Reading a nanobody interface with a halobacterial growth inhibitor, change by change

The target is a growth inhibitor from Halobacteria, possibly just one domain of it: MTPGRGTIVLADDPFKGDDASRPWLIIGTDETPFHGEQYIALTLSTKTWHDERVPIDGDDIIDGGLPKDSSILPWAVVSVEATRIDRELGTLDETLVDTVVRQLGSYVGLERR

The starting binder is a nanobody (VHH): QVQLQESGGGLVQPGGSLRLSCAASGFTFSNYAMSWVRQAPGEGREWVSGISGRRGRTDYADSVKGRFTIARDNVKNTLYLLMDSLKSDDTAVYYCAKRAMLTNKVRGDDFDSWGQGTQVTVSS

Computed backbone of the complex, before any changes:
Amino acid sequence: MTPGRGTIVLADDPFKGDDASRPWLIIGTDETPFHGEQYIALTLSTKTWHDERVPIDGDDIIDGGLPKDSSILPWAVVSVEATRIDRELGTLDETLVDTVVRQLGSYVGLERR
Amino acid sequence: QVQLQESGGGLVQPGGSLRLSCAASGFTFSNYAMSWVRQAPGEGREWVSGISGRRGRTDYADSVKGRFTIARDNVKNTLYLLMDSLKSDDTAVYYCAKRAMLTNKVRGDDFDSWGQGTQVTVSS
């Protein structure tokens, strides 16, 4: 499988080893180096104490679903290896994906001109 | 802890109307699609109607389309079913049910929480 931008995948957490799968939001396009082998992704979390989190409601999910209340953490970027992806959970509305990518851009200084 | 509590059932004559309510607590109500499901005596559960979270898109079983209206109040955390033109076939216990998954799909069978139900009886 080759998950597209906006796909939520279940995959191993690269920082917690093979026994700790969690959902990740793919934000990278097919122009990303090593597309199909590595994916630029944002962390999803069930925790509610981060003010900058972007909550997901059911209407943001245009296909599939999530098993728990979740938020996107726009600062929490990882590279997800294709071999660690277990399955696709769903697809988010493109407008929400654009919103969180814009927030990430602000955090990495894209708009500091 | 998710809690769902239905009210508004009762005895009505054919052609009558009722409004059911379901008070919800213990979860972020506006995030989840909700449904009404009914069960007539001696029968399985039948999905009646569903409504998506914040956008409020609706769908209905063919047996009730045009007669029933589902609605939600995300400020008061309350789900409603307005039932018009009631028939004897509508006699059942009506349950408020929460979808387990965050999803924009109004139809589904992945319910993880149910109310105790409210009886609707349509008899002449």
């Amino acid at each position: 499988m080759t998950p597209g931008r906006g796909t939520i995948v279940l995959a191993d957490d690269p920082f917690k080893g093979d026994d700790a799968s969690r959902p990740w939001l793919i934000i990278g396009t097919d122009e990303t180096p090593f597309h199909g082998e590595q994916y630029i992704a944002l962390t999803l979390s069930t925790k509610t104490w981060h003010d900058e989190r972007v909550p997901i409601d059911g209407d943001d999910i245009i296909d599939g679903g999530l098993p728990k209340d979740s938020s996107i953490l726009p600062w929490a970027v990882v590279s997800v290896e294709a071999t660690r992806i277990d399955r696709e959970l769903g697809t988010l509305d493109e407008t929400l994906v654009d919103t969180v990518v814009r927030q990430l851009g602000s955090y990495v200084g894209l708009e500091r001109r | 802890q998710v809690q769902l509590q239905e009210s508004g059932g009762g005895l009505v004559q054919p052609g009558g109307s009722l409004r059911l309510s379901c008070a919800a607590s213990g979860f972020t109500f506006s995030n989840y699609a909700m449904s009404w499901v009914r069960q007539a005596p001696g029968e399985g559960r039948e999905w009646v109607s569903g409504i998506s979270g914040r956008r409020g898109r609706t769908d209905y079983a063919d047996s009730v389309k045009g007669r029933f209206t589902i609605a939600r109040d995300n400020v008061k955390n309350t789900l409603y079913l307005l039932m018009d033109s009631l028939k004897s076939d509508d006699t059942a216990v009506y349950y408020c049910a929460k979808r387990a998954m965050l999803t924009n799909k109004v139809r589904g069978d992945d319910f993880d929480s149910w109310g105790q139900g409210t009886q609707v009886t349509v008899s002449s």

The site to watch runs from target Pro55 to Ser70, with Asp93 nearby. It is mostly loop, with a short helical turn at Gly58 to Asp60, and is rich in aspartate and glycine. Numbering is sequential along each chain and follows no antibody scheme. Nobody measured binding here, so every structure and outcome below is a computed prediction. Each mutant is made from, and compared with, the best design so far, which I call the working design.

The mutant p.Tyr32Ile, in CDR1, scores below the starting nanobody. It trades an aromatic ring and hydroxyl for a branched aliphatic group. The calculation cannot place either version reliably on the target, so there are no contacts to explain the difference. Tyr32 stays.

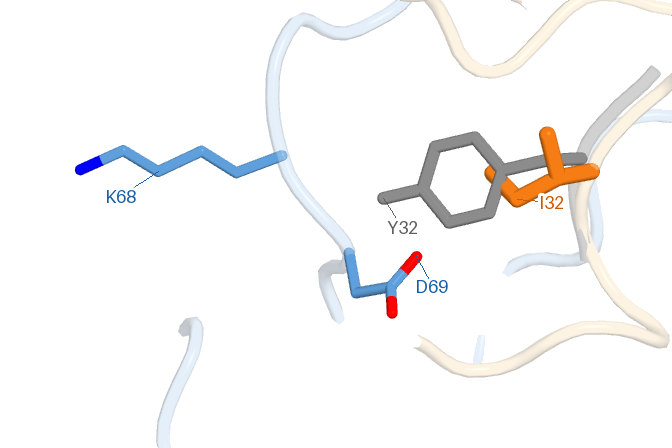
The change p.Tyr32Ile near target Lys68 and Asp69, with the old side chain gray, the new one orange and target residues blue. Only one of the repeated predictions is pictured each time, with dashes for its possible hydrogen bonds; the text counts only contacts that most of the models share.

In CDR3, p.Asn104Gly scores far above the starting sequence and becomes the working design. The nanobody now takes a definite position, with the Gly104 backbone hydrogen bonded to the backbones of target Gly58 and Ile61. Such bonds need the main chains close together, and glycine's small size and flexibility probably ease that approach.

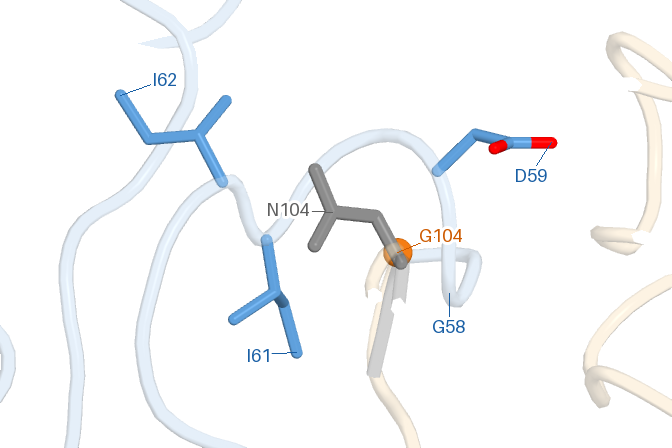
The change p.Asn104Gly with target Gly58, Asp59, Ile61 and Ile62.

Also in CDR3, p.Met101Leu is favored by the calculation and is carried forward. Methionine lies against target Gly65, Leu66 and Pro67, whereas leucine rests only on Gly65, so the contacts alone do not explain the gain. Possibly leucine, similarly hydrophobic but less flexible, costs less to hold in place.

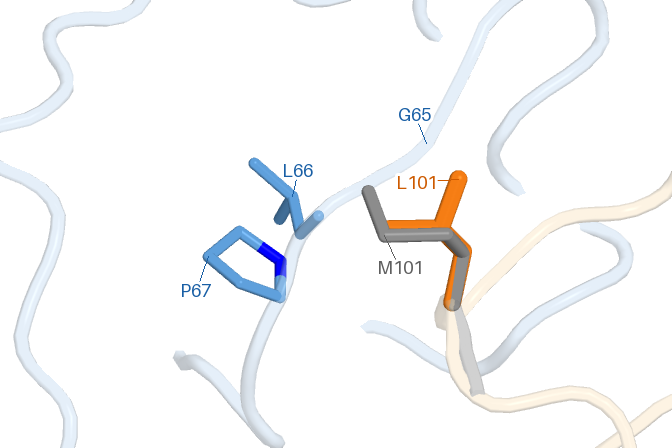
The change p.Met101Leu beside target Gly65, Leu66 and Pro67.

The CDR1 change p.Asn31Tyr is predicted to be advantageous and joins the working design. Tyrosine keeps the packing against target Asp57 and the main-chain hydrogen bond to Gly58, while giving up asparagine's bond to Asp69. Elsewhere, binder Arg54 now leans on target Asp59, and binder Leu101 reaches target Pro67. The ring may help the neighboring loops settle onto the site.

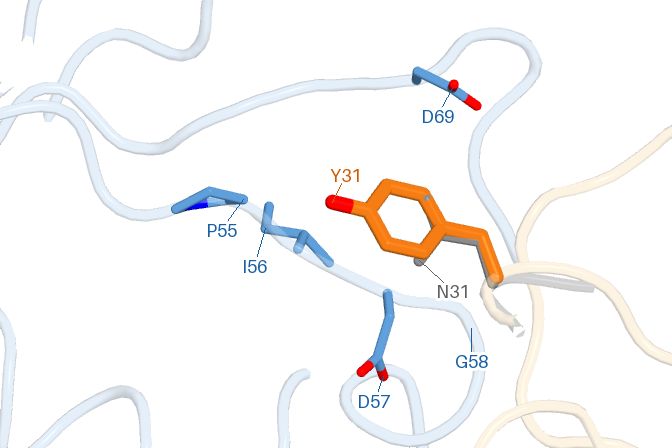
The change p.Asn31Tyr with target Asp57, Gly58 and Asp69.

With p.Leu101Gly, the nanobody scores far below the working design. Leucine covers target Gly65 and Pro67, but glycine only grazes Leu66 and Pro67. Binder Leu102 also comes off target Ile61, and binder Lys105 loses its salt bridge to target Asp63. A hydrophobic side chain here seems to steady this stretch of CDR3.

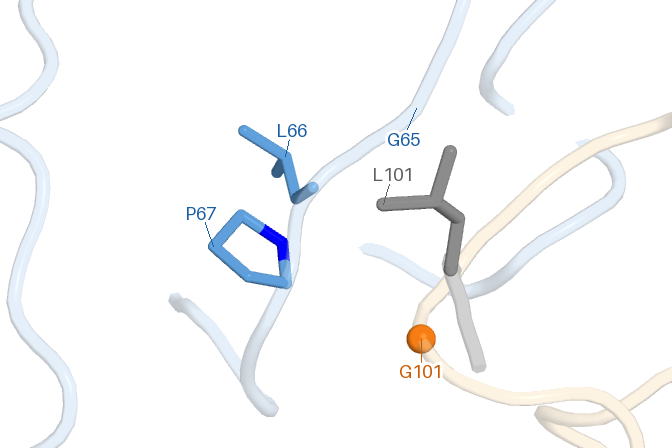
The change p.Leu101Gly beside target Gly65, Leu66 and Pro67.

Further along CDR3, p.Thr103Ile is strongly disfavored. Threonine hydrogen bonds to the backbone of target Gly64, while isoleucine, similarly branched but without a hydroxyl, makes only glancing contact. Binder Leu101 gains target Leu66, but binder Leu102 loses target Ile56 and Ile61, and binder Arg54 stops packing against target Asp57. The target backbone here likely needs a polar partner.

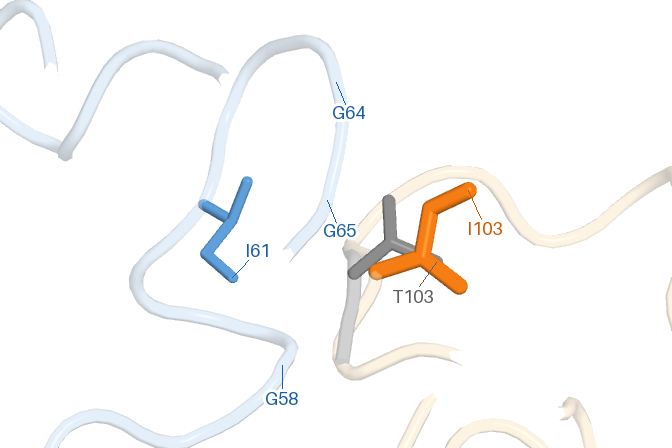
The change p.Thr103Ile among target Gly58, Ile61, Gly64 and Gly65.

The mutant p.Gly104Leu scores below the working design. The backbone bonds survive, leucine adds packing against target Asp59 and Ile62, and binder Arg55 gains a hydrogen bond to the Asp59 backbone. However, Asp59 loses its hydrogen bond from binder Ser52 and its salt bridge with binder Arg57, and binder Tyr32 no longer rests on target Asp69. The added bulk appears to displace polar contacts worth more than the new packing.

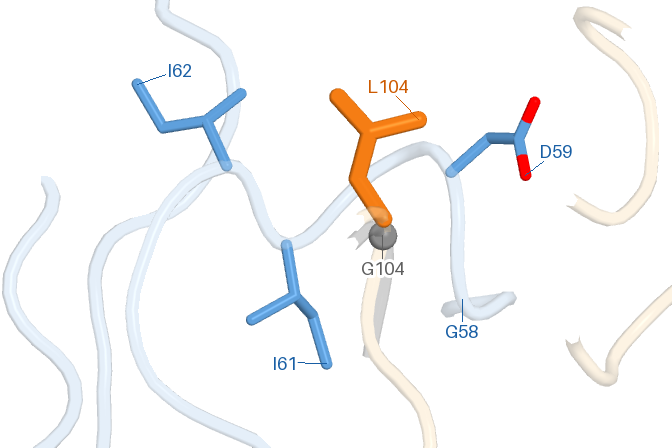
The change p.Gly104Leu with target Gly58, Asp59, Ile61 and Ile62.

At the same position, p.Gly104Ala is predicted to be tolerated, scoring about level. Alanine keeps the backbone bonds and touches target Asp59. Binder Leu101 picks up target Leu66, while binder Leu102 loses packing against target Ile56, Asp57 and Ile61 at no evident net cost. There seems to be room for a methyl group, but the working design keeps glycine.

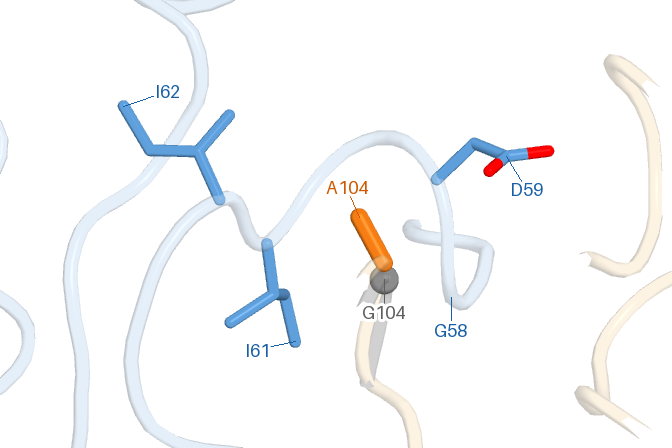
The change p.Gly104Ala with target Gly58, Asp59, Ile61 and Ile62.

In CDR2, p.Ser52Phe is predicted to be severely damaging. The serine hydroxyl hydrogen bonds to target Asp59, and with phenylalanine the nanobody has no reliable placement at all. The ring cannot supply that bond and is probably too large for the space.

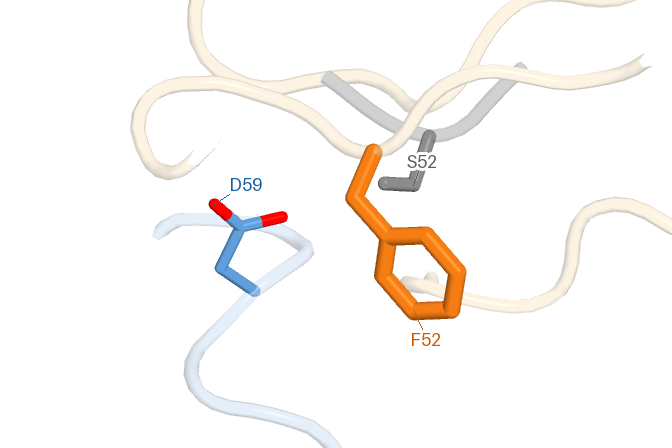
The change p.Ser52Phe next to target Asp59.

Back in CDR1, p.Tyr31Ile is disfavored by the calculation. Isoleucine retains both the packing against target Asp57 and the backbone bond to Gly58. What disappears is binder Arg54's packing against target Asp59, which arrived with tyrosine. That fits the idea that the ring acts partly through a neighbor.

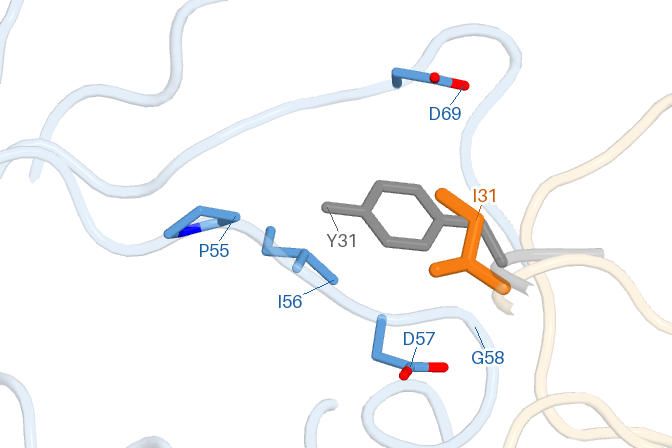
The change p.Tyr31Ile with target Asp57, Gly58 and Asp69.

The mutant p.Ser52Lys scores far below the working design. Lysine lies against target Asp59 without forming a salt bridge or replacing serine's hydrogen bond. Binder Arg57 loses its own bridge to that aspartate, and binder Tyr32 loses packing against target Asp69. Complementary charge apparently cannot make up for a side chain too long for its spot.

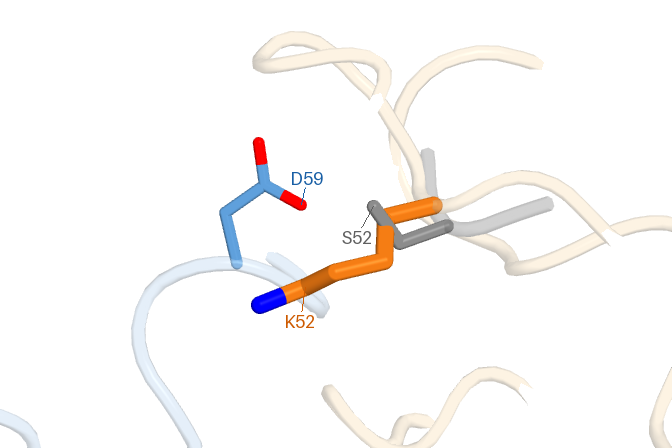
The change p.Ser52Lys next to target Asp59.

Nearby in CDR2, p.Arg54His is predicted to be damaging. Arginine forms salt bridges with target Asp57 and Asp60. Histidine keeps the backbone hydrogen bond and packing with target Asp59, but offers only a hydrogen bond to Asp57 and nothing to Asp60. Being shorter and mostly neutral, it is presumably a poorer match for this acidic cluster.

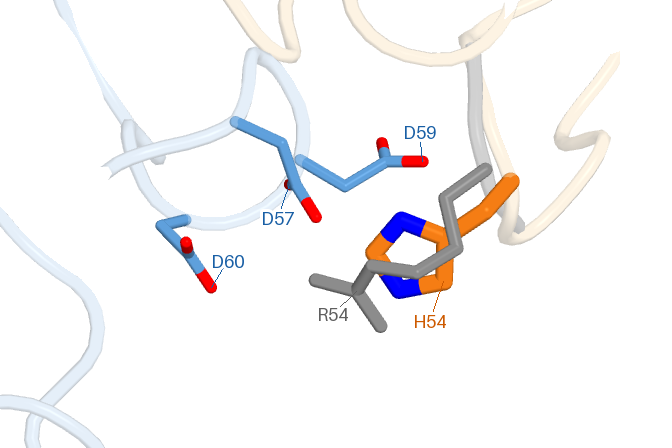
The change p.Arg54His with target Asp57, Asp59 and Asp60.

For p.Ser52Thr, the calculation shows no clear preference. Threonine makes the same hydrogen bond to target Asp59 as serine, suggesting that a small side chain with a hydroxyl is what counts here. The working design retains serine.

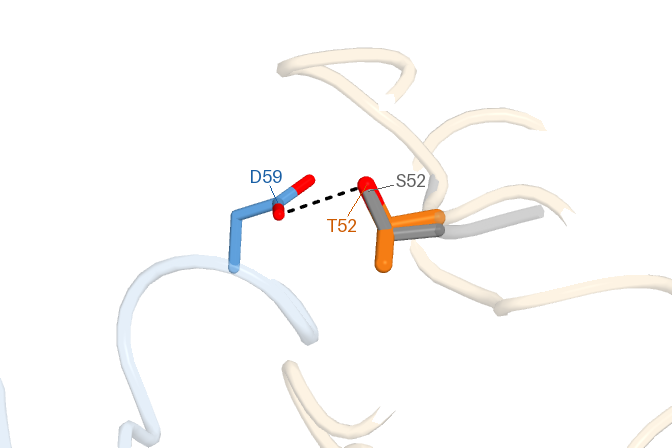
The change p.Ser52Thr next to target Asp59.

The change p.Ser52Tyr is strongly disfavored. Where serine bonds to target Asp59, tyrosine leaves the model without a dependable arrangement of the complex. It does have a hydroxyl, but at the far end of a ring. As with phenylalanine and lysine, size is the likely problem.

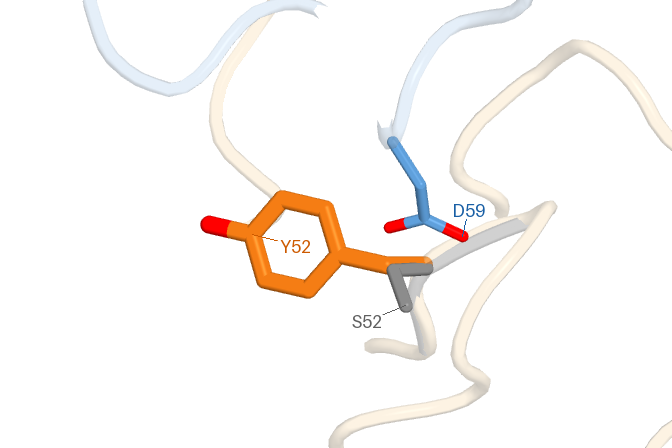
The change p.Ser52Tyr, laid onto the earlier design's pose, next to target Asp59.

Another CDR2 mutant, p.Arg55His, scores about the same as the working design and is not adopted. Either residue packs against target Asp59 and hydrogen bonds to it through the binder's backbone. Unlike its neighbor Arg54, this arginine has no salt bridge to lose, which may explain why the same swap plays out differently.

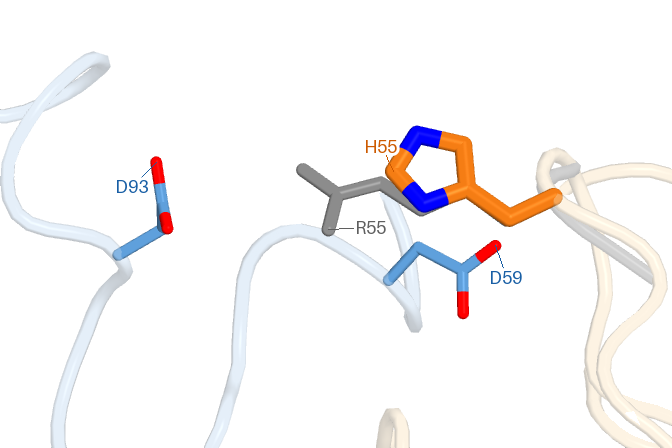
The change p.Arg55His with target Asp59 and Asp93.

In CDR1, p.Thr28His is predicted to be tolerated, with no real gain. Threonine only brushes target Asp69, whereas histidine reaches it with a hydrogen bond. A bond at the rim of an interface may do little more than replace one to water. Threonine stays.

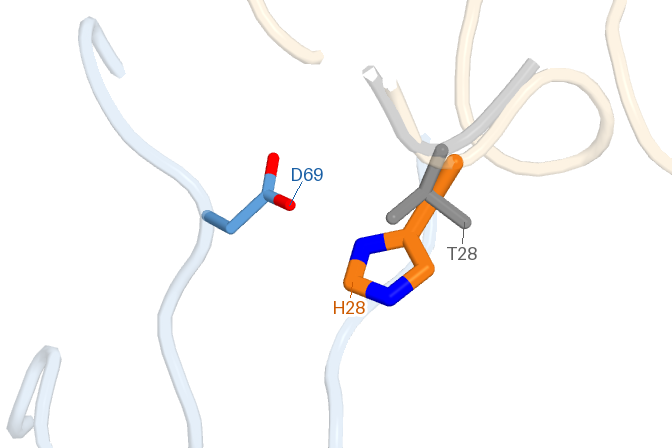
The change p.Thr28His next to target Asp69.

The mutant p.Tyr31Lys scores below the working design. Lysine preserves the contacts with target Asp57 and Gly58 and adds packing and a salt bridge with Asp69. Meanwhile, binder Tyr32 loses its hydrogen bond and packing with that same aspartate, and binder Arg54 loses packing against target Asp57. The new bridge seems to come at the expense of existing contacts.

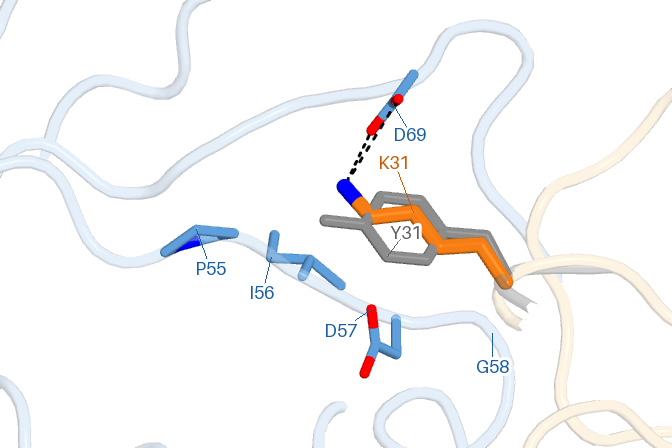
The change p.Tyr31Lys with target Asp57, Gly58 and Asp69.

Near the start of CDR3, p.Arg99Gly is predicted to be severely damaging. Arg99 has no consistent contact with the target, yet without it the nanobody cannot be placed with any certainty. Interface contacts do not account for this. The arginine may support the loop's shape, or glycine may make the loop too mobile.

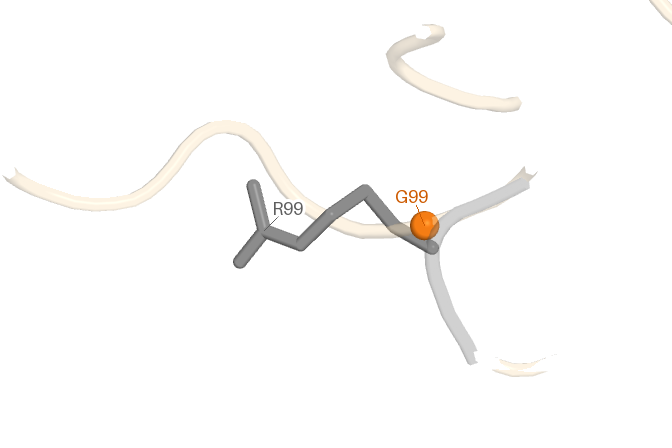
The change p.Arg99Gly, laid onto the earlier design's pose, with no target residue close enough to draw.

With p.Thr103Trp, the nanobody scores far below the working design. Threonine's hydrogen bond to the backbone of target Gly64 gives way to a complex with no trustworthy geometry. Tryptophan lacks the hydroxyl, as isoleucine does, and is probably also too bulky to sit so near the target's main chain.

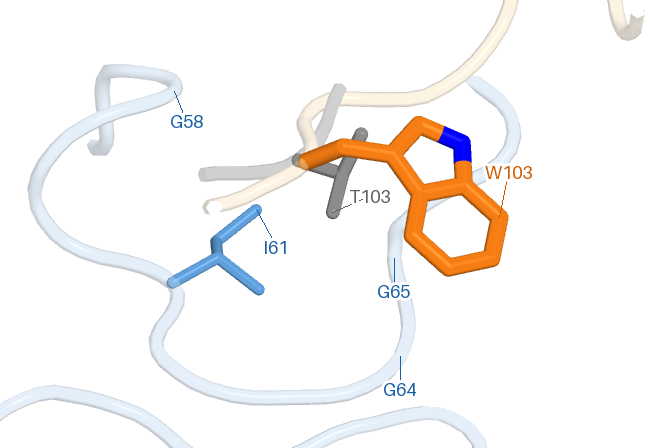
The change p.Thr103Trp among target Gly58, Ile61, Gly64 and Gly65.

The best design overall is p.Asn31Tyr/p.Met101Leu/p.Asn104Gly, which scores far above the start and has a confidently predicted interface: QVQLQESGGGLVQPGGSLRLSCAASGFTFSYYAMSWVRQAPGEGREWVSGISGRRGRTDYADSVKGRFTIARDNVKNTLYLLMDSLKSDDTAVYYCAKRALLTGKVRGDDFDSWGQGTQVTVSS

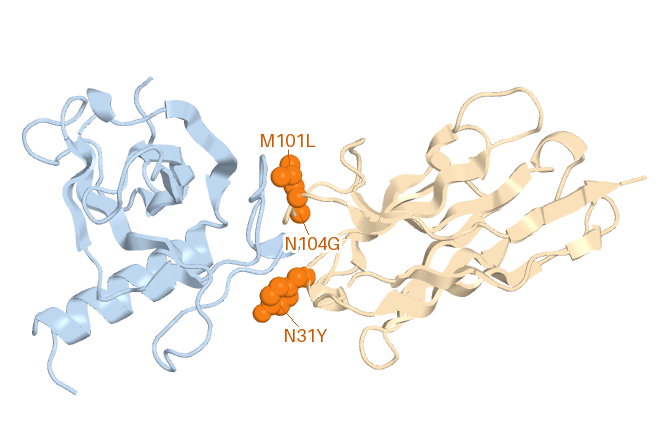
The whole final complex, with the target pale blue, the binder pale orange and the side chains that differ from the start as orange spheres.

On this target, the predictions favor a CDR3 that lies close along the target's main chain. That means glycine or alanine at binder position 104 for backbone bonds to target Gly58 and Ile61, threonine at 103 for the bond to target Gly64, and leucine at 101 over target Gly65 and Pro67. Binder Leu102 packs broadly and pairs backbones with target Leu66, and binder Lys105 bridges to target Asp63, though no mutant tests either directly. Binder Arg99 is favored over glycine despite having no steady target partner.

Around the acidic turn, the predictions favor serine or threonine at binder position 52, sharing target Asp59 with binder Arg57, and arginine at 54 to span target Asp57 and Asp60. In CDR1 they prefer Tyr31, with binder Tyr32 left to engage target Asp69. Binder positions 28 and 55 accept histidine without benefit. The calculation disfavors long or bulky side chains at 52 and 104, loss of the hydroxyl at 103, and glycine at 99 or 101. It also tends to penalize added packing or charge that takes a target aspartate away from its existing partners.